Design review of a minibinder against a DsbD N-terminal domain protein

The surface this binder covers is a long strand edge and the side chains beside it, with a tryptophan and a projecting loop at one end and a valine-rich patch near the chain termini at the other. It belongs to an Acidobacteriota protein containing the N-terminal domain of the thiol:disulfide interchange protein DsbD, and the sequence used may be a single domain of that protein. All structures and binding outcomes here are computed predictions, not measurements.

Target sequence: MKPGAKFTVKLVAQVQEGWHLYSMKHVEDGPVATRIWLAEGQPFQLADAIKGSPPETLQDASFNMEVELYEGEASFLLPLQVAAGAAPGVQTLAVNASYQSCNDKICLPPNAVKVEVPVTIAR

Starting binder, 69 residues: GNEEEEEEEEEEKIIIKVEVTDEDGNIYEGKVHITTRARIRKNKKGEWEIFEIKPFIRSDKIKKKKKNQ

In the starting model, the binder's first strand pairs with the target's edge: binder K13, I15, K17, E19 and T21 form backbone hydrogen bonds with target Q16, Q14, V12, K10 and T8, respectively. Between these rungs, binder I14, I16, V18 and V20 rest on largely nonpolar target side chains. The second and third strands cover target K105, I106, L108, P109 and V113. Each trial makes substitutions in the baseline, meaning the best binder so far, and is judged against it.

In trial 1, V32I seems inconsequential for predicted binding. Binder V32, on the second strand, only grazes target V113 and V115, while the longer isoleucine settles against both. The added nonpolar contact brings no clear benefit, and the starting design remains the baseline.

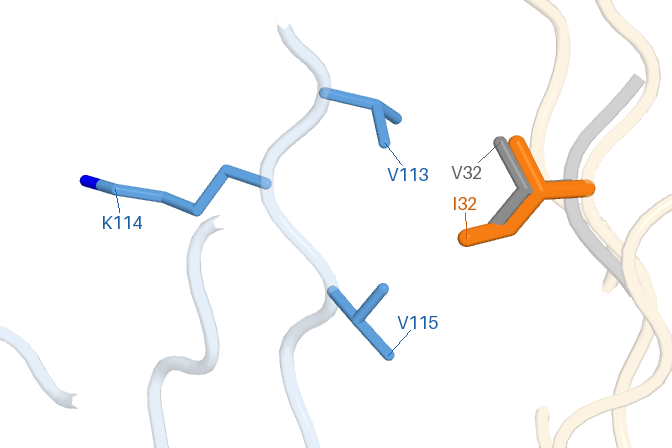
V32I beside target V113, K114 and V115, with the old side chain gray, the new one orange and target residues blue, as in all close-ups. Dashes in these pictures mark polar contacts in a single prediction; the discussion ignores those that don't recur across predictions.

Trial 2 combines E12D, I15Y, V18L and T36N, and as far as modelled binding goes, the set is neutral. Leucine at binder position 18 keeps target L11 and V115 and also reaches V9, V95 and V117. Binder Y15 adds side-chain contact with target Q14, while D12 and N36 keep their predecessors' partners. However, the backbone bond from binder T21 to target T8 disappears, so gains and losses may cancel. The set is not kept.

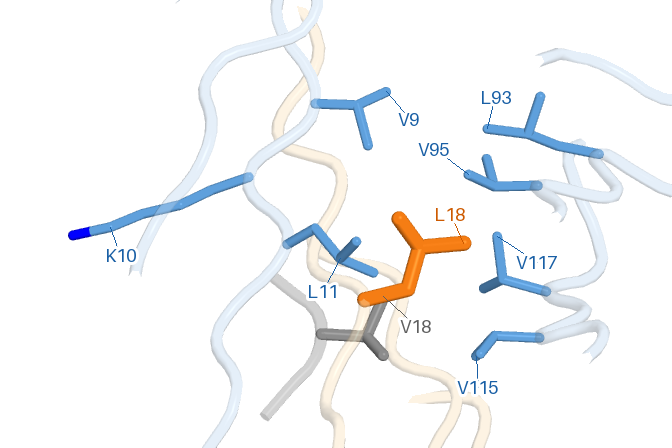
V18L among target V9, L11, L93, V95, V115 and V117.

Trial 3 makes E23D, and predicted affinity is maintained. The shorter acid, in a binder loop, still touches target A5 but loses the hydrogen bond to the backbone of target K6. That bond appears dispensable, and the baseline is unchanged.

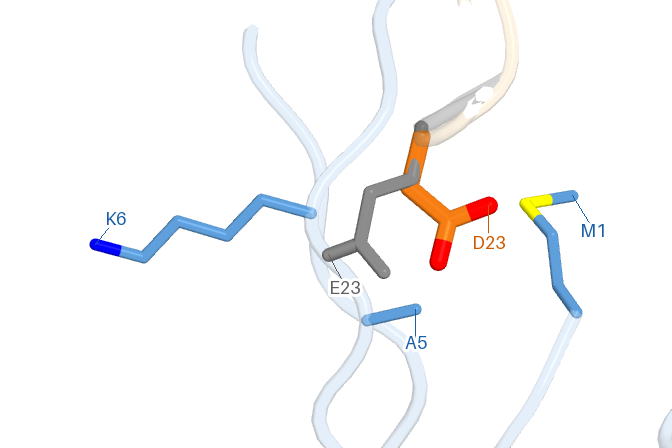
E23D near target M1, A5 and K6.

E8Q, in trial 4, probably makes no difference to computed binding. The salt bridge from this first-strand position to target K105 becomes a hydrogen bond, suggesting that a neutral polar partner serves the lysine about as well as a charged one. The baseline keeps E8.

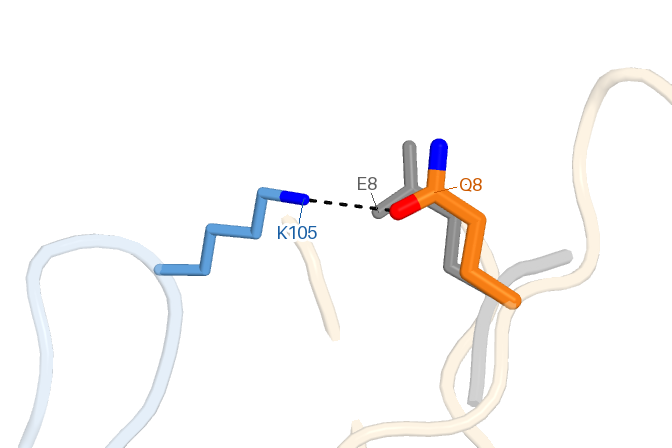
E8Q beside target K105.

Trial 5 brings E10I, I15T, N43K and I57V: predicted binding holds steady against the baseline. Binder E10 has a hydrogen bond to target N103, a salt bridge with K105 and contact with I106, all of which isoleucine trades for contact with target W19. Binder T15 preserves the strand pairing, V57 still meets target V113, and position 43 has no lasting contact either way. The polar bonds of E10 look replaceable, though none of these substitutions is carried forward.

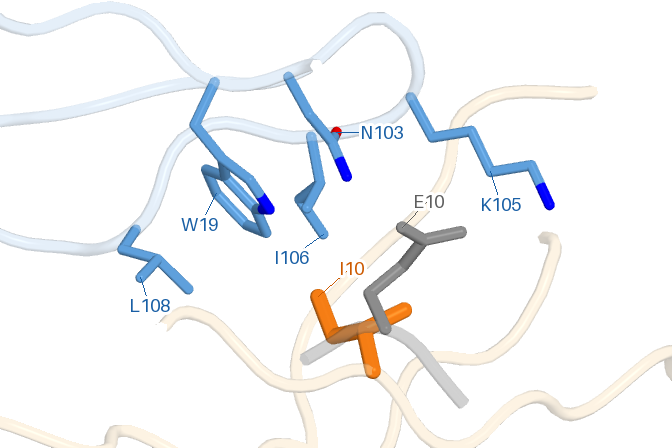
E10I with target W19, N103, K105, I106 and L108.

In trial 6, E12K, I14V, V18A and E23Q together seem to have little consequence for predicted binding. Despite the reversed charge, binder K12 lies against the same target residues, W19, S101 and L108, though without the hydrogen bond to the serine. The smaller binder V14 and A18 draw back from target Y99 and L11, respectively, and Q23 leaves the interface. Binder I16 gains target A13 and V115, which may compensate. The baseline stands.

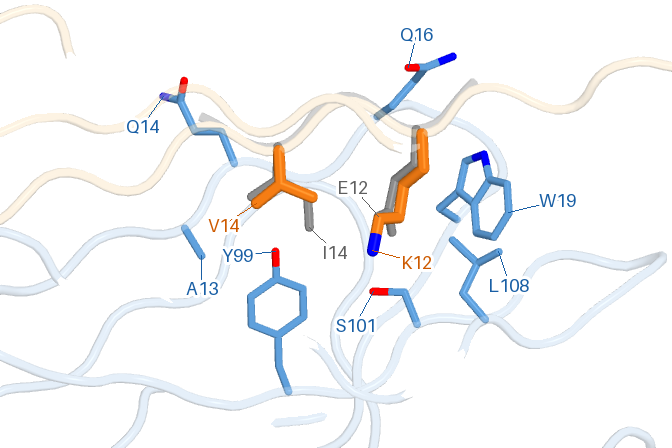
E12K and I14V with target Q14, W19, Y99, S101 and L108.

Trial 7 combines E10G, K13M, I16T and I50P, and for modelled binding the set is strongly detrimental. Binder G10 loses its hold on the target loop, M13 lacks the backbone bonds to target Q16, T16 gives up target L11, and P50 keeps target I106 but not L108. Even the distant binder V20 comes away from target V9 and V117. Glycine and proline both tend to destabilize strands, so a disturbed sheet is plausible, but no single substitution can be blamed. All are dropped.

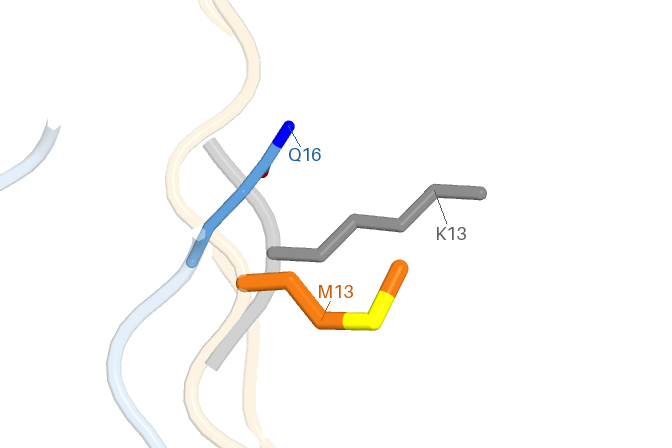
K13M beside target Q16.

Trial 8 makes E11N, V20Y, I34P and A38K, and predicted affinity worsens sharply. The binder can no longer be placed reliably, so there are no new contacts to interpret. In the baseline, binder I34 lies against target Y99 and V113, V20 against target V9 and V117, and A38 close to target I106 and L108. Proline may break the second strand, or the tyrosine or lysine may fit poorly. The set is discarded.

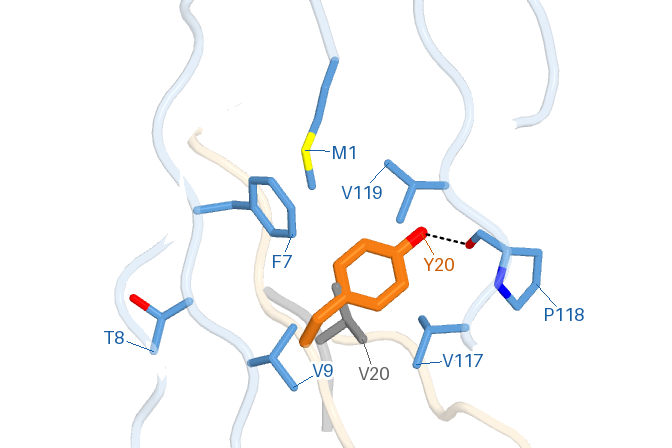
V20Y with target M1, F7, V9, V117 and P118.

Together, E12R, V20I, E23P and I62V in trial 9 probably impair computed binding. Binder R12 keeps the glutamate's contacts, I20 adds target F7, and V62 adds target P118. Binder P23 exchanges target A5 and the K6 backbone for M1. Elsewhere, binder I34 loses target Y99 and binder I57 loses target V113. These mixed changes do not clearly explain the decline, and the starting design is still the baseline.

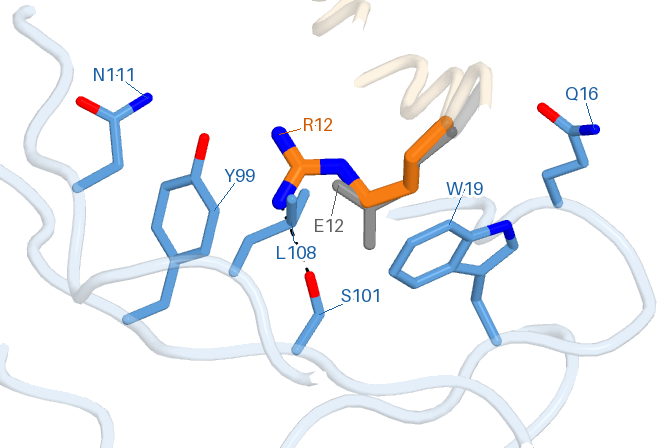
E12R with target W19, Y99, S101, L108 and N111.

Trial 10 brings E10V, P55K, S59R and I62L: predicted binding improves over the baseline. On the binder's third strand, P55 and S59 make no lasting target contact, whereas K55 lies against target N111 and hydrogen bonds to it, and R59 bonds to the backbone of target K114. Binder V10 trades the glutamate's loop contacts for target W19, and L62 only skims target V117, which the isoleucine rested on.

Long hydrogen-bond donors plausibly bridge a gap that proline and serine cannot, and removing proline may also help the strand, though neither effect is isolated. Binder I34 and I57 lose the same contacts as in trial 9, so those losses alone are unlikely to explain that result. All four substitutions enter the baseline.

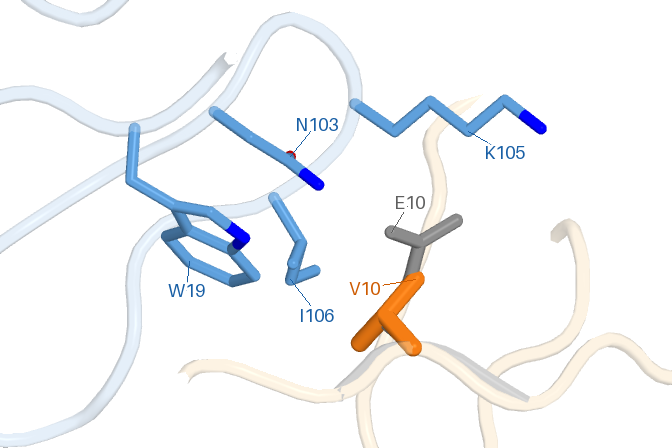
E10V with target W19, N103, K105 and I106.

In trial 11, V10F, E12D, K13L and V20I, placed in this new baseline, seem unfavorable to predicted binding. Binder F10 spreads from target W19 onto K105 and I106, while binder I40 loses target K105, perhaps displaced by the ring. Binder D12 lacks the bond to target S101, L13 keeps its backbone bonds and leans on target Q16, and I20 again adds target F7. V20I has now appeared in two declining sets, but never alone. The set is not kept.

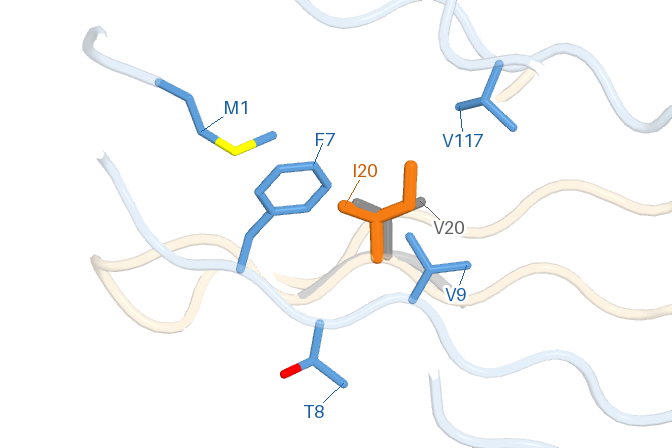
V20I with target M1, F7, T8, V9 and V117.

Trial 12 tests E11I, which is neutral as far as modelled binding goes. This binder position bonds to target Q16 and W19 through its backbone, and isoleucine does the same, which is probably why the side chain matters little. The baseline keeps E11.

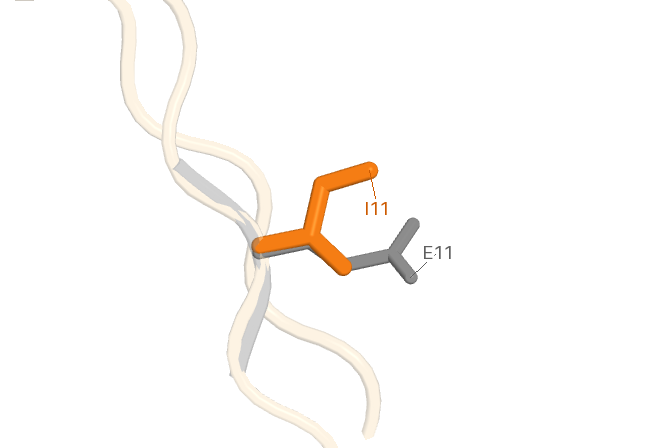
E11I, with no target residue near enough to be drawn.

Trial 13 makes E12L, and predicted affinity is maintained. Leucine stays against target W19 and L108 but cannot hydrogen bond to S101. Covering those nonpolar residues appears to be enough, which also makes the missing bond a weak explanation for trial 11. The baseline keeps E12.

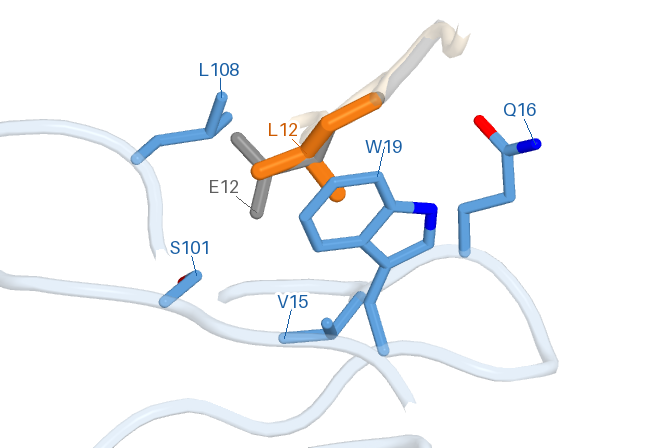
E12L with target Q16, W19, S101 and L108.

V10Y, E12M, V20A and R59Y, combined in trial 14, probably impair computed binding, and by a wide margin. Binder A20 is too short to fill the space against target V9 and V117. Binder Y10 adds a hydrogen bond to target K105, while binder I40 loses that lysine and E11 loses its backbone bond to target W19. Binder M12 behaves like the tolerated leucine, and Y59 retains the bond to target K114. The gap at position 20 and the ring at position 10 are the likelier causes. None is carried forward.

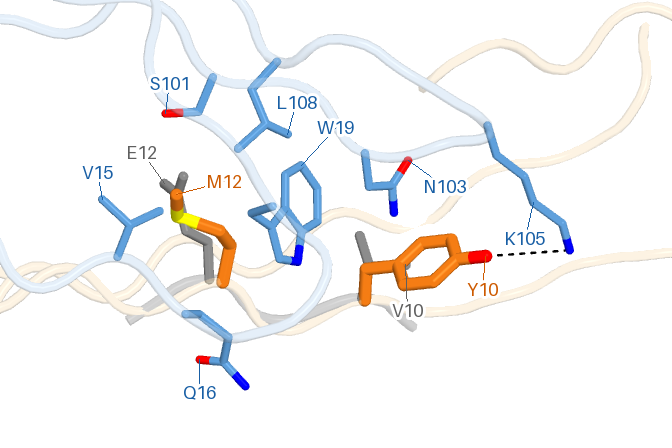
E12M and V10Y with target W19, S101, N103, K105 and L108.

Trial 15 brings V20R: predicted binding improves greatly over the baseline. Arginine keeps the valine's contacts with target V9 and V117, extends to M1 and F7, and hydrogen bonds to the backbone of P118. Binder L62 also comes to rest on target P118. The arginine's hydrocarbon stem seems to cover the nonpolar patch while its tip reaches a backbone carbonyl. Isoleucine also reaches target F7 but offers no such bond, and alanine does neither. This substitution is made alone, so the gain belongs to it, and R20 joins the baseline.

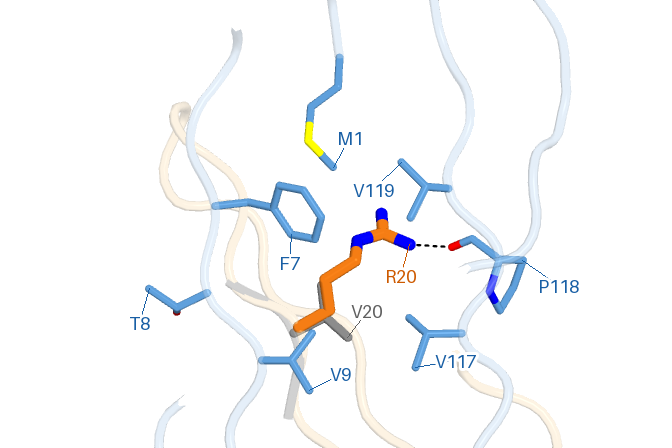
V20R with target M1, F7, V9, V117 and P118.

In trial 16, E8D, K17I, D22Y and I53L seem unfavorable to predicted binding. Binder D8 keeps the salt bridge with target K105, L53 stays on target P109, and I17 keeps its strand pairing while adding target Q14. Binder Y22, however, gives up the aspartate's contact with target M1 and bonds to the backbone of P118. Binder R20 loses both its own bond there and its contact with target V117, suggesting that the tyrosine competes with it. Binder I16 also loses target L11. The set is dropped.

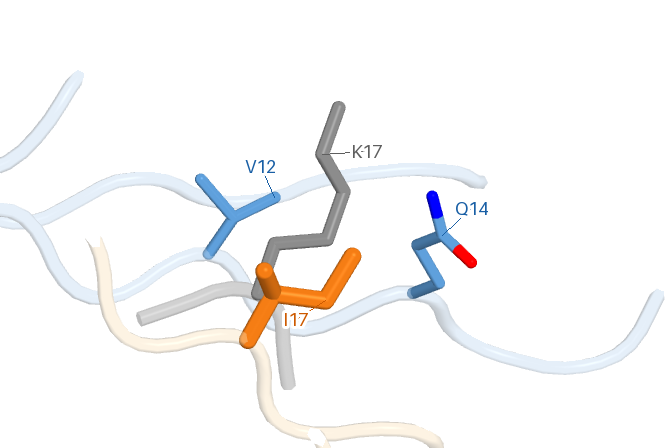
K17I beside target V12 and Q14.

The best design overall is that of trial 15, carrying E10V, V20R, P55K, S59R and I62L. It is predicted to bind far better than the start, and its interface is modelled with confidence.

Final binder: GNEEEEEEEVEEKIIIKVERTDEDGNIYEGKVHITTRARIRKNKKGEWEIFEIKKFIRRDKLKKKKKNQ

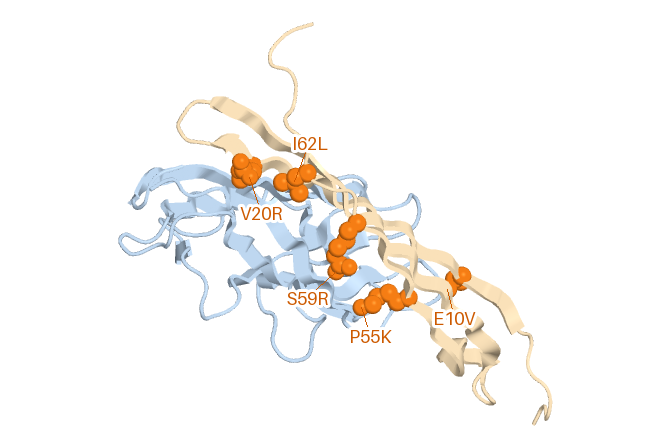
The final complex, with the target pale blue, the binder pale orange and side chains that differ from the start as orange spheres.

The predictions favor a binder that pairs an unbroken strand with the target edge from T8 to Q16 and lays nonpolar side chains, at binder positions 14, 16 and 18, against target Y99, L11 and V115. The clearest preference is for arginine at binder position 20, spanning target M1, F7, V9 and V117 and bonding to the P118 backbone. Long donors at binder positions 55 and 59, reaching target N111 and the K114 backbone, are favored as part of a set with binder V10 and L62. Binder position 12 can cover target W19 and L108 with either a polar or a nonpolar side chain, and positions 8, 11, 23 and 32 each tolerate the single substitution tried.

The predictions argue against proline or glycine substitutions in the contacting strands, aromatic rings at binder position 10, alanine, isoleucine or tyrosine at position 20, and a residue at position 22 that competes for target P118, although each of these warnings comes from combined substitutions. Extra nonpolar contact does not by itself reliably improve predicted binding to this surface.